The target was a YqbH/XkdH family protein from Rhodococcus.

Target sequence: MLLRHTCAVKRAVPVGTNGRKEKQQLYASVKSLFIPMPTRAEMENQFSPGTAYDVYFPSTADIKTGDQLVWDGDIFNVRAVRSYKVPRIAHKHVLATREAF

Starting binder sequence: SEEEEEEEEEIDFKKLIKYTNEITNGGYENEEDLVKVAKKLIKKEVKKLKSLESKMMFKIIVINALQMAYPELKEVFKKEGFGDFLYEEEEEEQ

A model of the two together, with the target as the first chain:
């Protein structure tokens, strides 16, 4: 796997015993590959221009829709998680959008 | 500048980003021609890569870009031999 990047993963998790949730960093450094989504793919999926990324992870990575990825000084919201399950090259493909502004 | 770029067995991600944009930006008049263009690109660029991982990753990324840019062609892509490189939704593992 040519996963040349690393990112942190945050997720809303219960804190304490009463159901309150906070976004917390679950993983500090997860191997990944961030590729800007091609313009037509971005538009077809109704993402804001210039914000969408295809992000690739090892198949064992614990990434879920709703997570935040922190990479290169930006925060990305996970919109979908997909898997490719062919042995030897199995991985996860994530659709993520950079938080603007 | 190109004074330090000497590795040829790893994917040139700047070129990959360029190619995926080029292959998806122009639309299509004939879905089979789109697939032929994609296959030519893949064949040409994969020959430059050495490892199986790099070759497969390049193919997967190109095919994914097409799948996402042209979701209406999913069955055409599957029929044309891209089916092995299409992703499955990984939701609801409840």
């Amino acid at each position: 796997m040519l996963l040349r990047h690393t990112c942190a993963v945050k997720r809303a998790v219960p804190v304490g015993t009463n159901g309150r949730k906070e976004k917390q960093q679950l993983y500090a450094s997860v191997k990944s590959l961030f590729i800007p989504m091609p313009t037509r793919a971005e538009m077809e999926n109704q993402f804001s221009p210039g914000t969408a990324y295809d992000v690739y992870f090892p198949s064992t990575a614990d990434i879920k829709t709703g997570d935040q990825l922190v990479w290169d000084g930006d925060i990305f919201n996970v919109r979908a998680v997909r898997s490719y399950k062919v042995p030897r090259i199995a991985h996860k493909h994530v659709l993520a959008t950079r938080e603007a502004f | 500048s190109e004074e330090e770029e000497e590795e040829e067995e790893e994917i040139d991600f700047k070129k990959l980003i360029k190619y995926t944009n080029e292959i998806t930006n122009g639309g299509y008049e004939n879905e089979e021609d789109l697939v032929k263009v994609a296959k030519k690109l893949i064949k040409k660029e994969v020959k430059k890569l050495k490892s199986l991982e790099s070759k497969m990753m390049f193919k997967i990324i190109v095919i994914n870009a097409l799948q996402m840019a042209y979701p209406e062609l999913k069955e055409v892509f599957k029929k044309e031999g891209f089916g092995d490189f299409l992703y499955e939704e990984e939701e609801e593992e409840q």

All structures and binding effects here were computational predictions, with no experimental measurement behind them.

The first design made the binder substitution G27Q, at a loop glycine that grazed target R40. Against the starting binder, predicted binding was about equivalent. Q27 found no lasting contact, and the starting binder remained the working design.

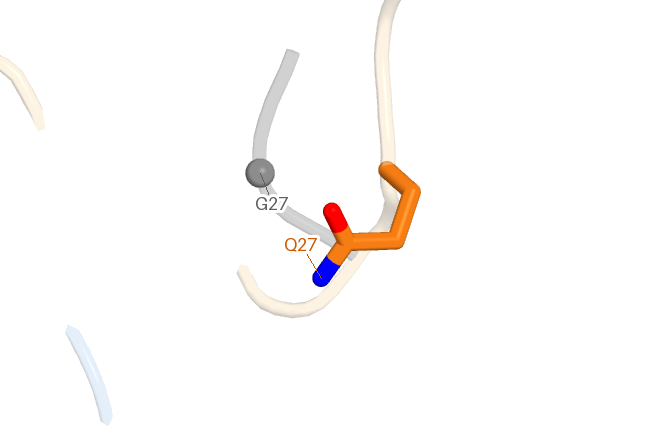
G27Q, with no target residue near enough to draw; close-ups show the old side chain in gray, the new in orange and target residues in blue. The close-ups each come from a single predicted structure, whose polar contacts are dashed; the discussion ignores those that don't recur across predictions.

N21T came with A65W. Binder N21, in helix 2, had rested against target P38 and hydrogen-bonded to T39, while A65, in helix 4, brushed P38 and A41. What followed for predicted binding was impairment. T21 lost the asparagine's contacts, and W65 lay against target I35 and P38 in a shifted pose. Either the missing hydrogen bonds or the bulky ring could have been responsible.

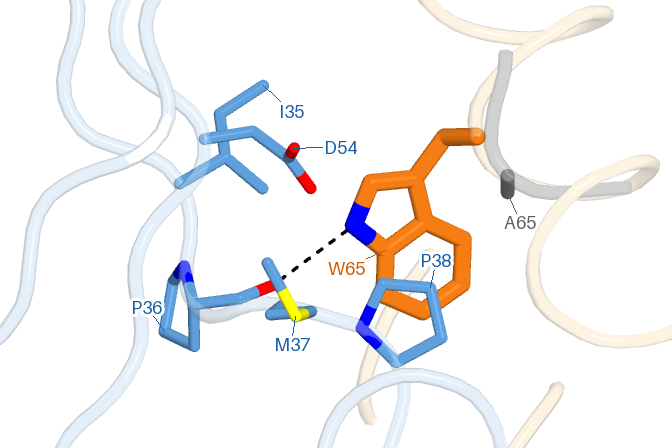
A65W with target I35, P36, M37, P38 and D54.

Y70F and E89K changed binder loop residues that had, respectively, leaned on target R40 and formed a salt bridge with R82. Modelled binding deteriorated. F70 still met R40, but K89 only skimmed V81 and R82. Placing a positive charge beside an arginine was a plausible cost, though the lost tyrosine hydroxyl was not tested separately.

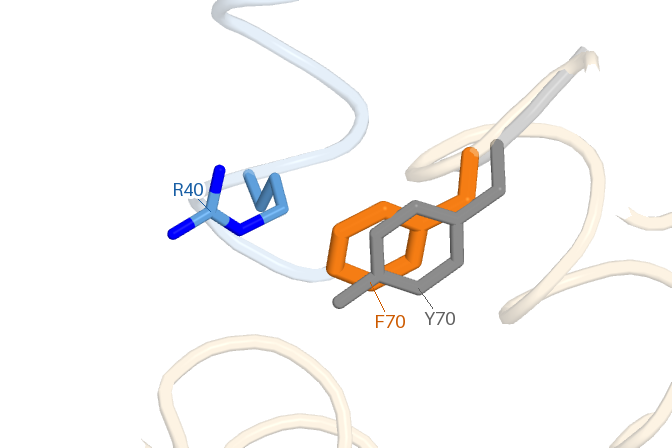
Y70F with target R40.

M68S was paired with D84E. Binder M68 had covered target M37 and L95, and the backbone of D84 had hydrogen-bonded to Y84. This variant was predicted to bind more loosely. E84 kept the backbone bond, whereas S68 made only light contact with A41 and E44, suggesting that serine was too short and polar for the hydrophobic patch.

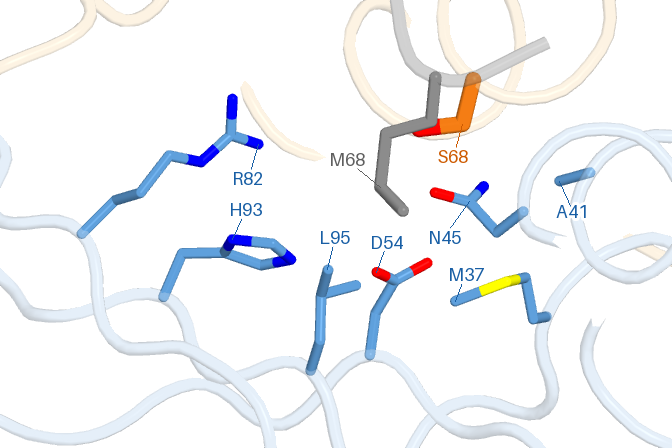
M68S with target M37, A41, N45, D54, R82, H93 and L95.

N25Y and E53V replaced binder residues at the fringe, N25 near target T39 and R40, and E53 near L2. The variant was expected to bind less tightly than the working design. V53 reached target I89, but Y25 found no partner, and binder N21 lost a hydrogen bond to T39, which may have outweighed the new packing.

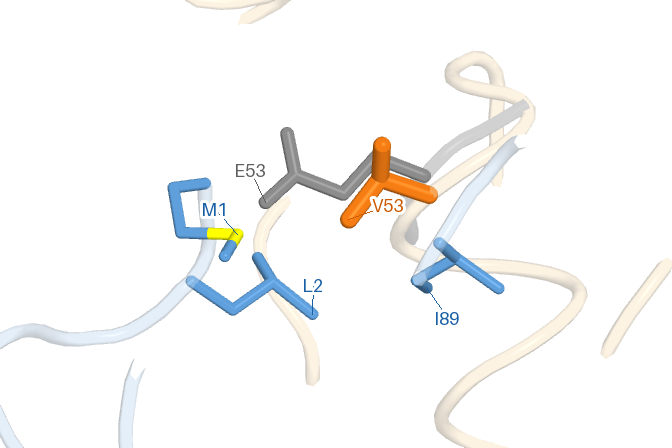
E53V with target M1, L2 and I89.

Next came I17A and A65Q. Binder I17 had sat against target P36, and A65 had lightly touched P38 and A41. The modelled complex appeared more stable, and this became the working design. A17 still met P36, while Q65 skirted I35, P36, P38 and D54. Elsewhere, binder E53 gained a salt bridge to target R88, and the I11 backbone bonded to R4. The smaller residue at 17 may have let the binder settle differently, but neither substitution was isolated.

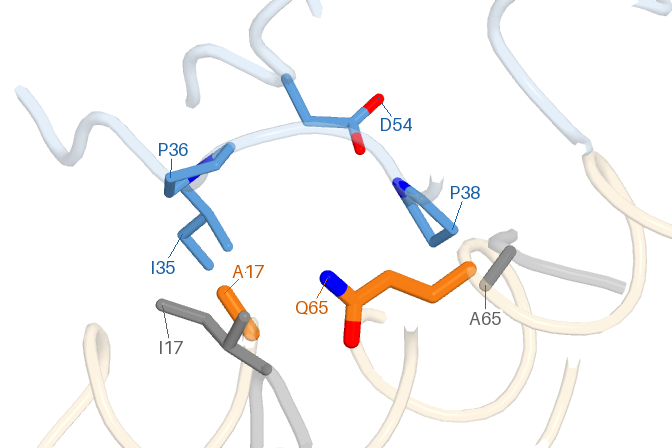
A65Q and I17A with target I35, P36, P38 and D54.

E10D and Y70W altered the binder's salt bridge to target R4 and its contact with R40. Compared with the working design, the prediction was far worse. W70 stayed against R40, but D10 hardly reached R4, and the neighbouring I11 backbone bond disappeared. Aspartate was probably too short, although the larger ring may also have contributed.

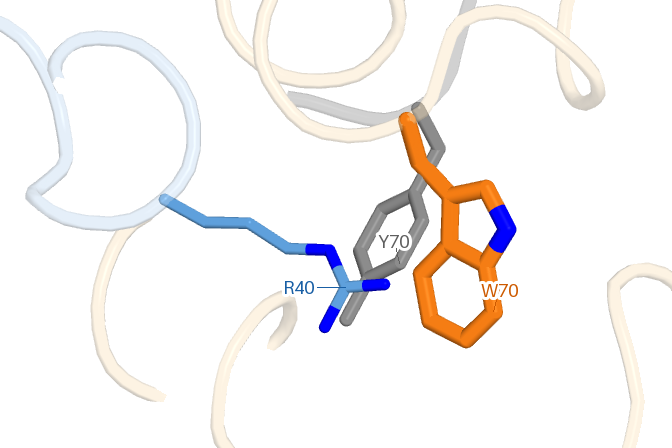
Y70W with target R40.

I11L, made alone, changed the binder loop residue whose backbone bonded to target R4. The result was a large impairment of predicted binding. L11 had no persistent contact, and binder M57 and N64 both lost target Y56. Since leucine has the same backbone groups, isoleucine's beta-branched shape probably helped position the loop.

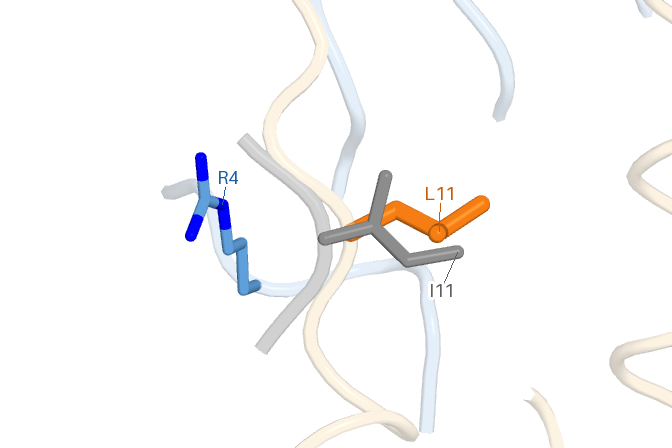
I11L with target R4.

Q65Y was combined with E93D. Binder Q65 had lain loosely beside target I35, P36, P38 and D54, and E93 had no regular partner. Computed binding deteriorated sharply. D93 remained free and Y65 pressed against I35 and P38, while binder I11 lost its bond to R4 and N21 lost contacts with P38 and T39. As with tryptophan, a large ring at 65 may have displaced nearby anchors.

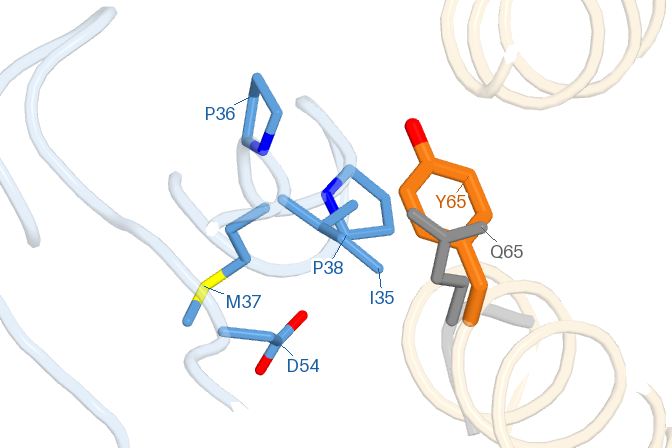
Q65Y with target I35, P36, M37, P38 and D54.

S54T and I60F both fell in binder helix 4, where S54 had contacted target L2 and I60 had nestled against Y84 and H91. With these, the binder was predicted to hold the target more loosely. T54 kept L2, but F60 retained only H91, so a flat ring seemed a poorer fit than isoleucine.

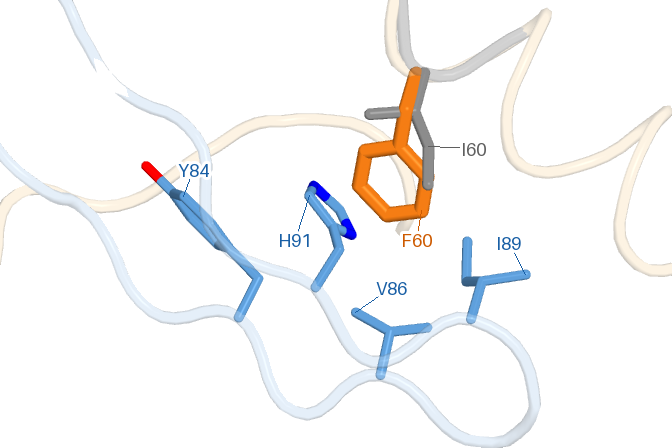
I60F with target Y84, V86, I89 and H91.

A17Q and E93F replaced the binder alanine against target P36 and an unengaged tail glutamate. This variant was expected to bind much less tightly than the working design. Q17 hydrogen-bonded to the backbone of target P36 and M37, and F93 reached T65. These added contacts did not explain the decline.

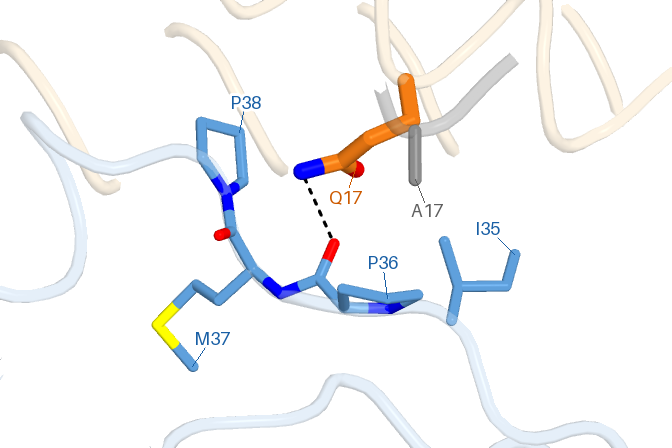
A17Q with target I35, P36, M37 and P38.

F13L came with E92I. Binder F13 had spanned target L2, R4, L33 and I35, while E92 grazed V81. The predicted complex appeared less stable. I92 lay against R82, but L13 reached only L33, suggesting that this largely hydrophobic surface needed the breadth of an aromatic ring.

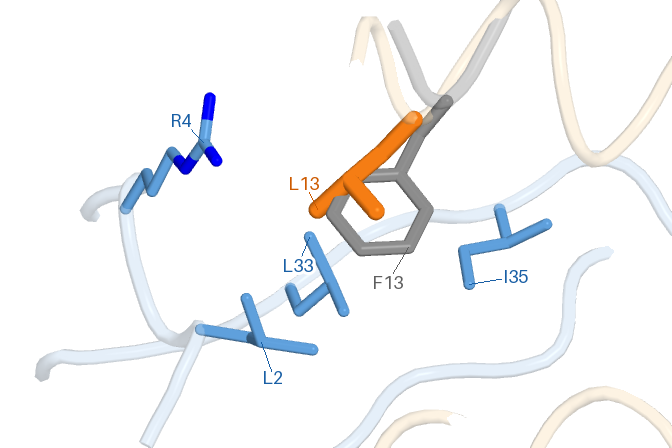
F13L with target L2, R4, L33 and I35.

E53L and S54A changed adjacent binder residues. E53 had lain along target R88 and I89, forming a salt bridge with R88, and S54 had met L2. The prediction came out worse than for the working design. L53 contacted L2 and I89, and A54 scarcely reached L2. Hydrophobic packing apparently did not make up for the lost charge pair and the weaker contact at 54.

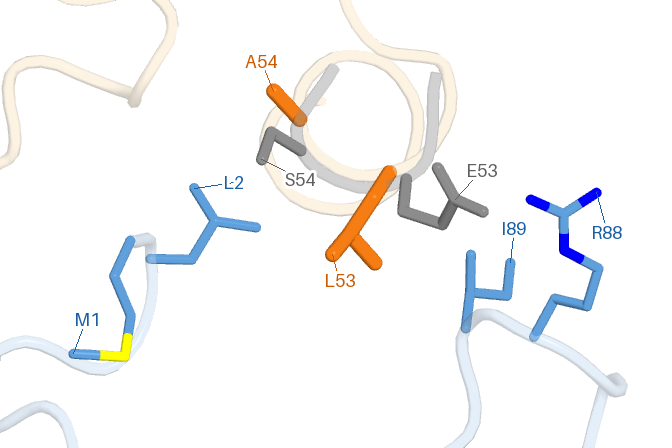
E53L and S54A with target M1, L2, R88 and I89.

E7L and E93F replaced glutamates in the binder's first helix and tail, neither of which had a stable target contact. The predicted effect was enhanced binding, and both were carried forward. Neither new residue engaged the target consistently, so contacts offered no explanation. Because E93F had also accompanied A17Q, glutamine now seemed the likelier cause of that earlier decline, perhaps through crowding at P36.

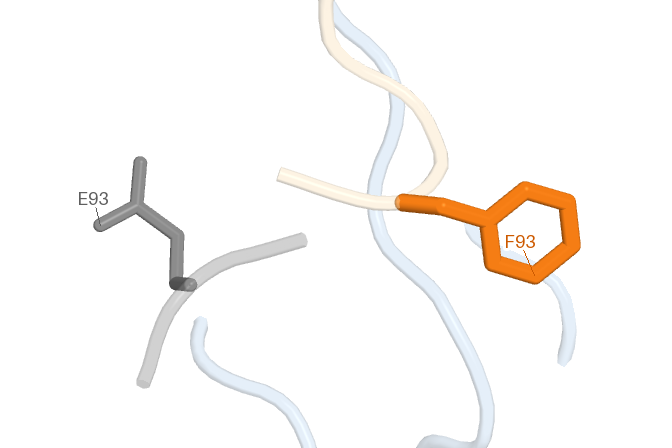
E93F, with no target residue near enough to draw.

E91Y alone changed another binder tail residue with no regular partner. Modelled binding improved, making this the working design. Y91 lay across target A80, R82, H93 and L95 and hydrogen-bonded to R82, while binder M68 gained H93, and E89 gained S83 and K85. Tyrosine probably suited these strands by offering both a broad ring and a polar tip.

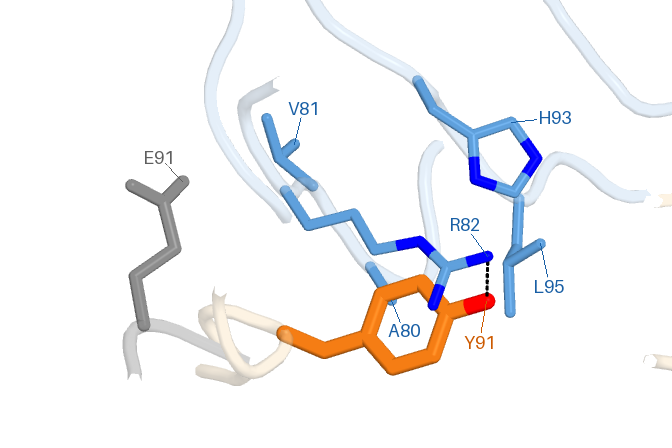
E91Y with target A80, V81, R82, H93 and L95.

L86V was paired with E92M. Binder L86 had brushed target Y84, and E92 had made a backbone-to-backbone hydrogen bond with V81. The variant was predicted to bind about as before, so the working design stood. V86 still brushed Y84, and M92 kept the V81 bond and added a backbone bond to T65. Backbone pairing presumably depended little on this side chain.

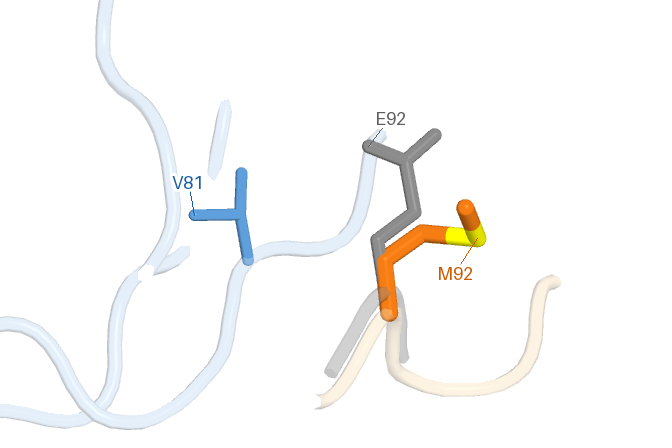
E92M with target V81.

F58N and I61F altered binder helix 4, where F58 had grazed target L2 and I61 had fitted against I35 and Y56. The variant was expected to bind far less tightly than the working design. N58 lost contact and F61 kept only Y56, while binder I11, F13 and A17 lost R4, L2 and P36, respectively. Extra bulk at 61 or lost hydrophobic support at 58 may have unsettled the interface.

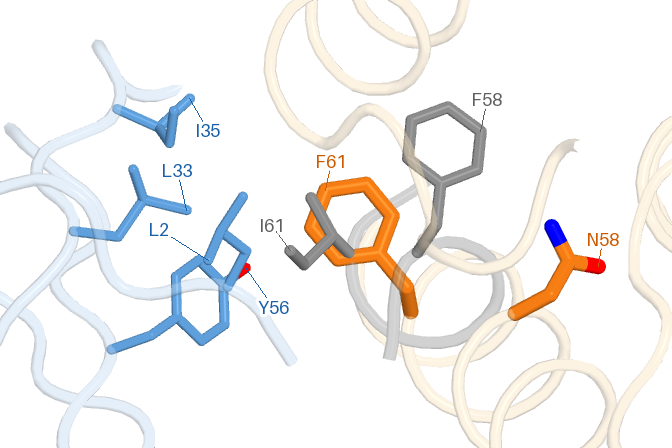
I61F and F58N with target L2, L33, I35 and Y56.

The best design overall carried E7L, I17A, A65Q, E91Y and E93F. Its predicted binding was far better than the starting binder's, with a confidently modelled interface.

Final binder sequence: SEEEEELEEEIDFKKLAKYTNEITNGGYENEEDLVKVAKKLIKKEVKKLKSLESKMMFKIIVINQLQMAYPELKEVFKKEGFGDFLYEEEYEFQ

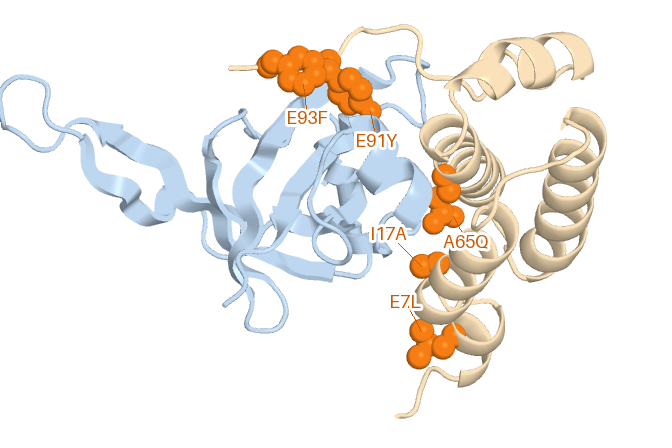
The final complex, with the target in pale blue, the binder in pale orange and side chains that differ from the start as orange spheres.

The predictions favored a hydrophobic centre, with binder F13 over target L2, L33 and I35, isoleucines at 60 and 61 against Y84, H91, I35 and Y56, and a long nonpolar M68 over M37 and L95. Around it, they favored binder glutamates at 10 and 53 for target R4 and R88, asparagine at 21 for T39, and alanine at 17 with glutamine at 65 beside P36. Along the target's strands, binder Y87 stayed in contact throughout, and Y91 added packing and a hydrogen bond to R82.

The clearest single-substitution results supported isoleucine over leucine at binder position 11 and tyrosine at 91. Paired substitutions argued more tentatively against aromatic rings at 60, 61 and 65, glutamine at 17, smaller residues at 13 and 68, and lysine at 89 near target R82. Added contacts did not reliably improve predicted binding, especially when established ones were lost.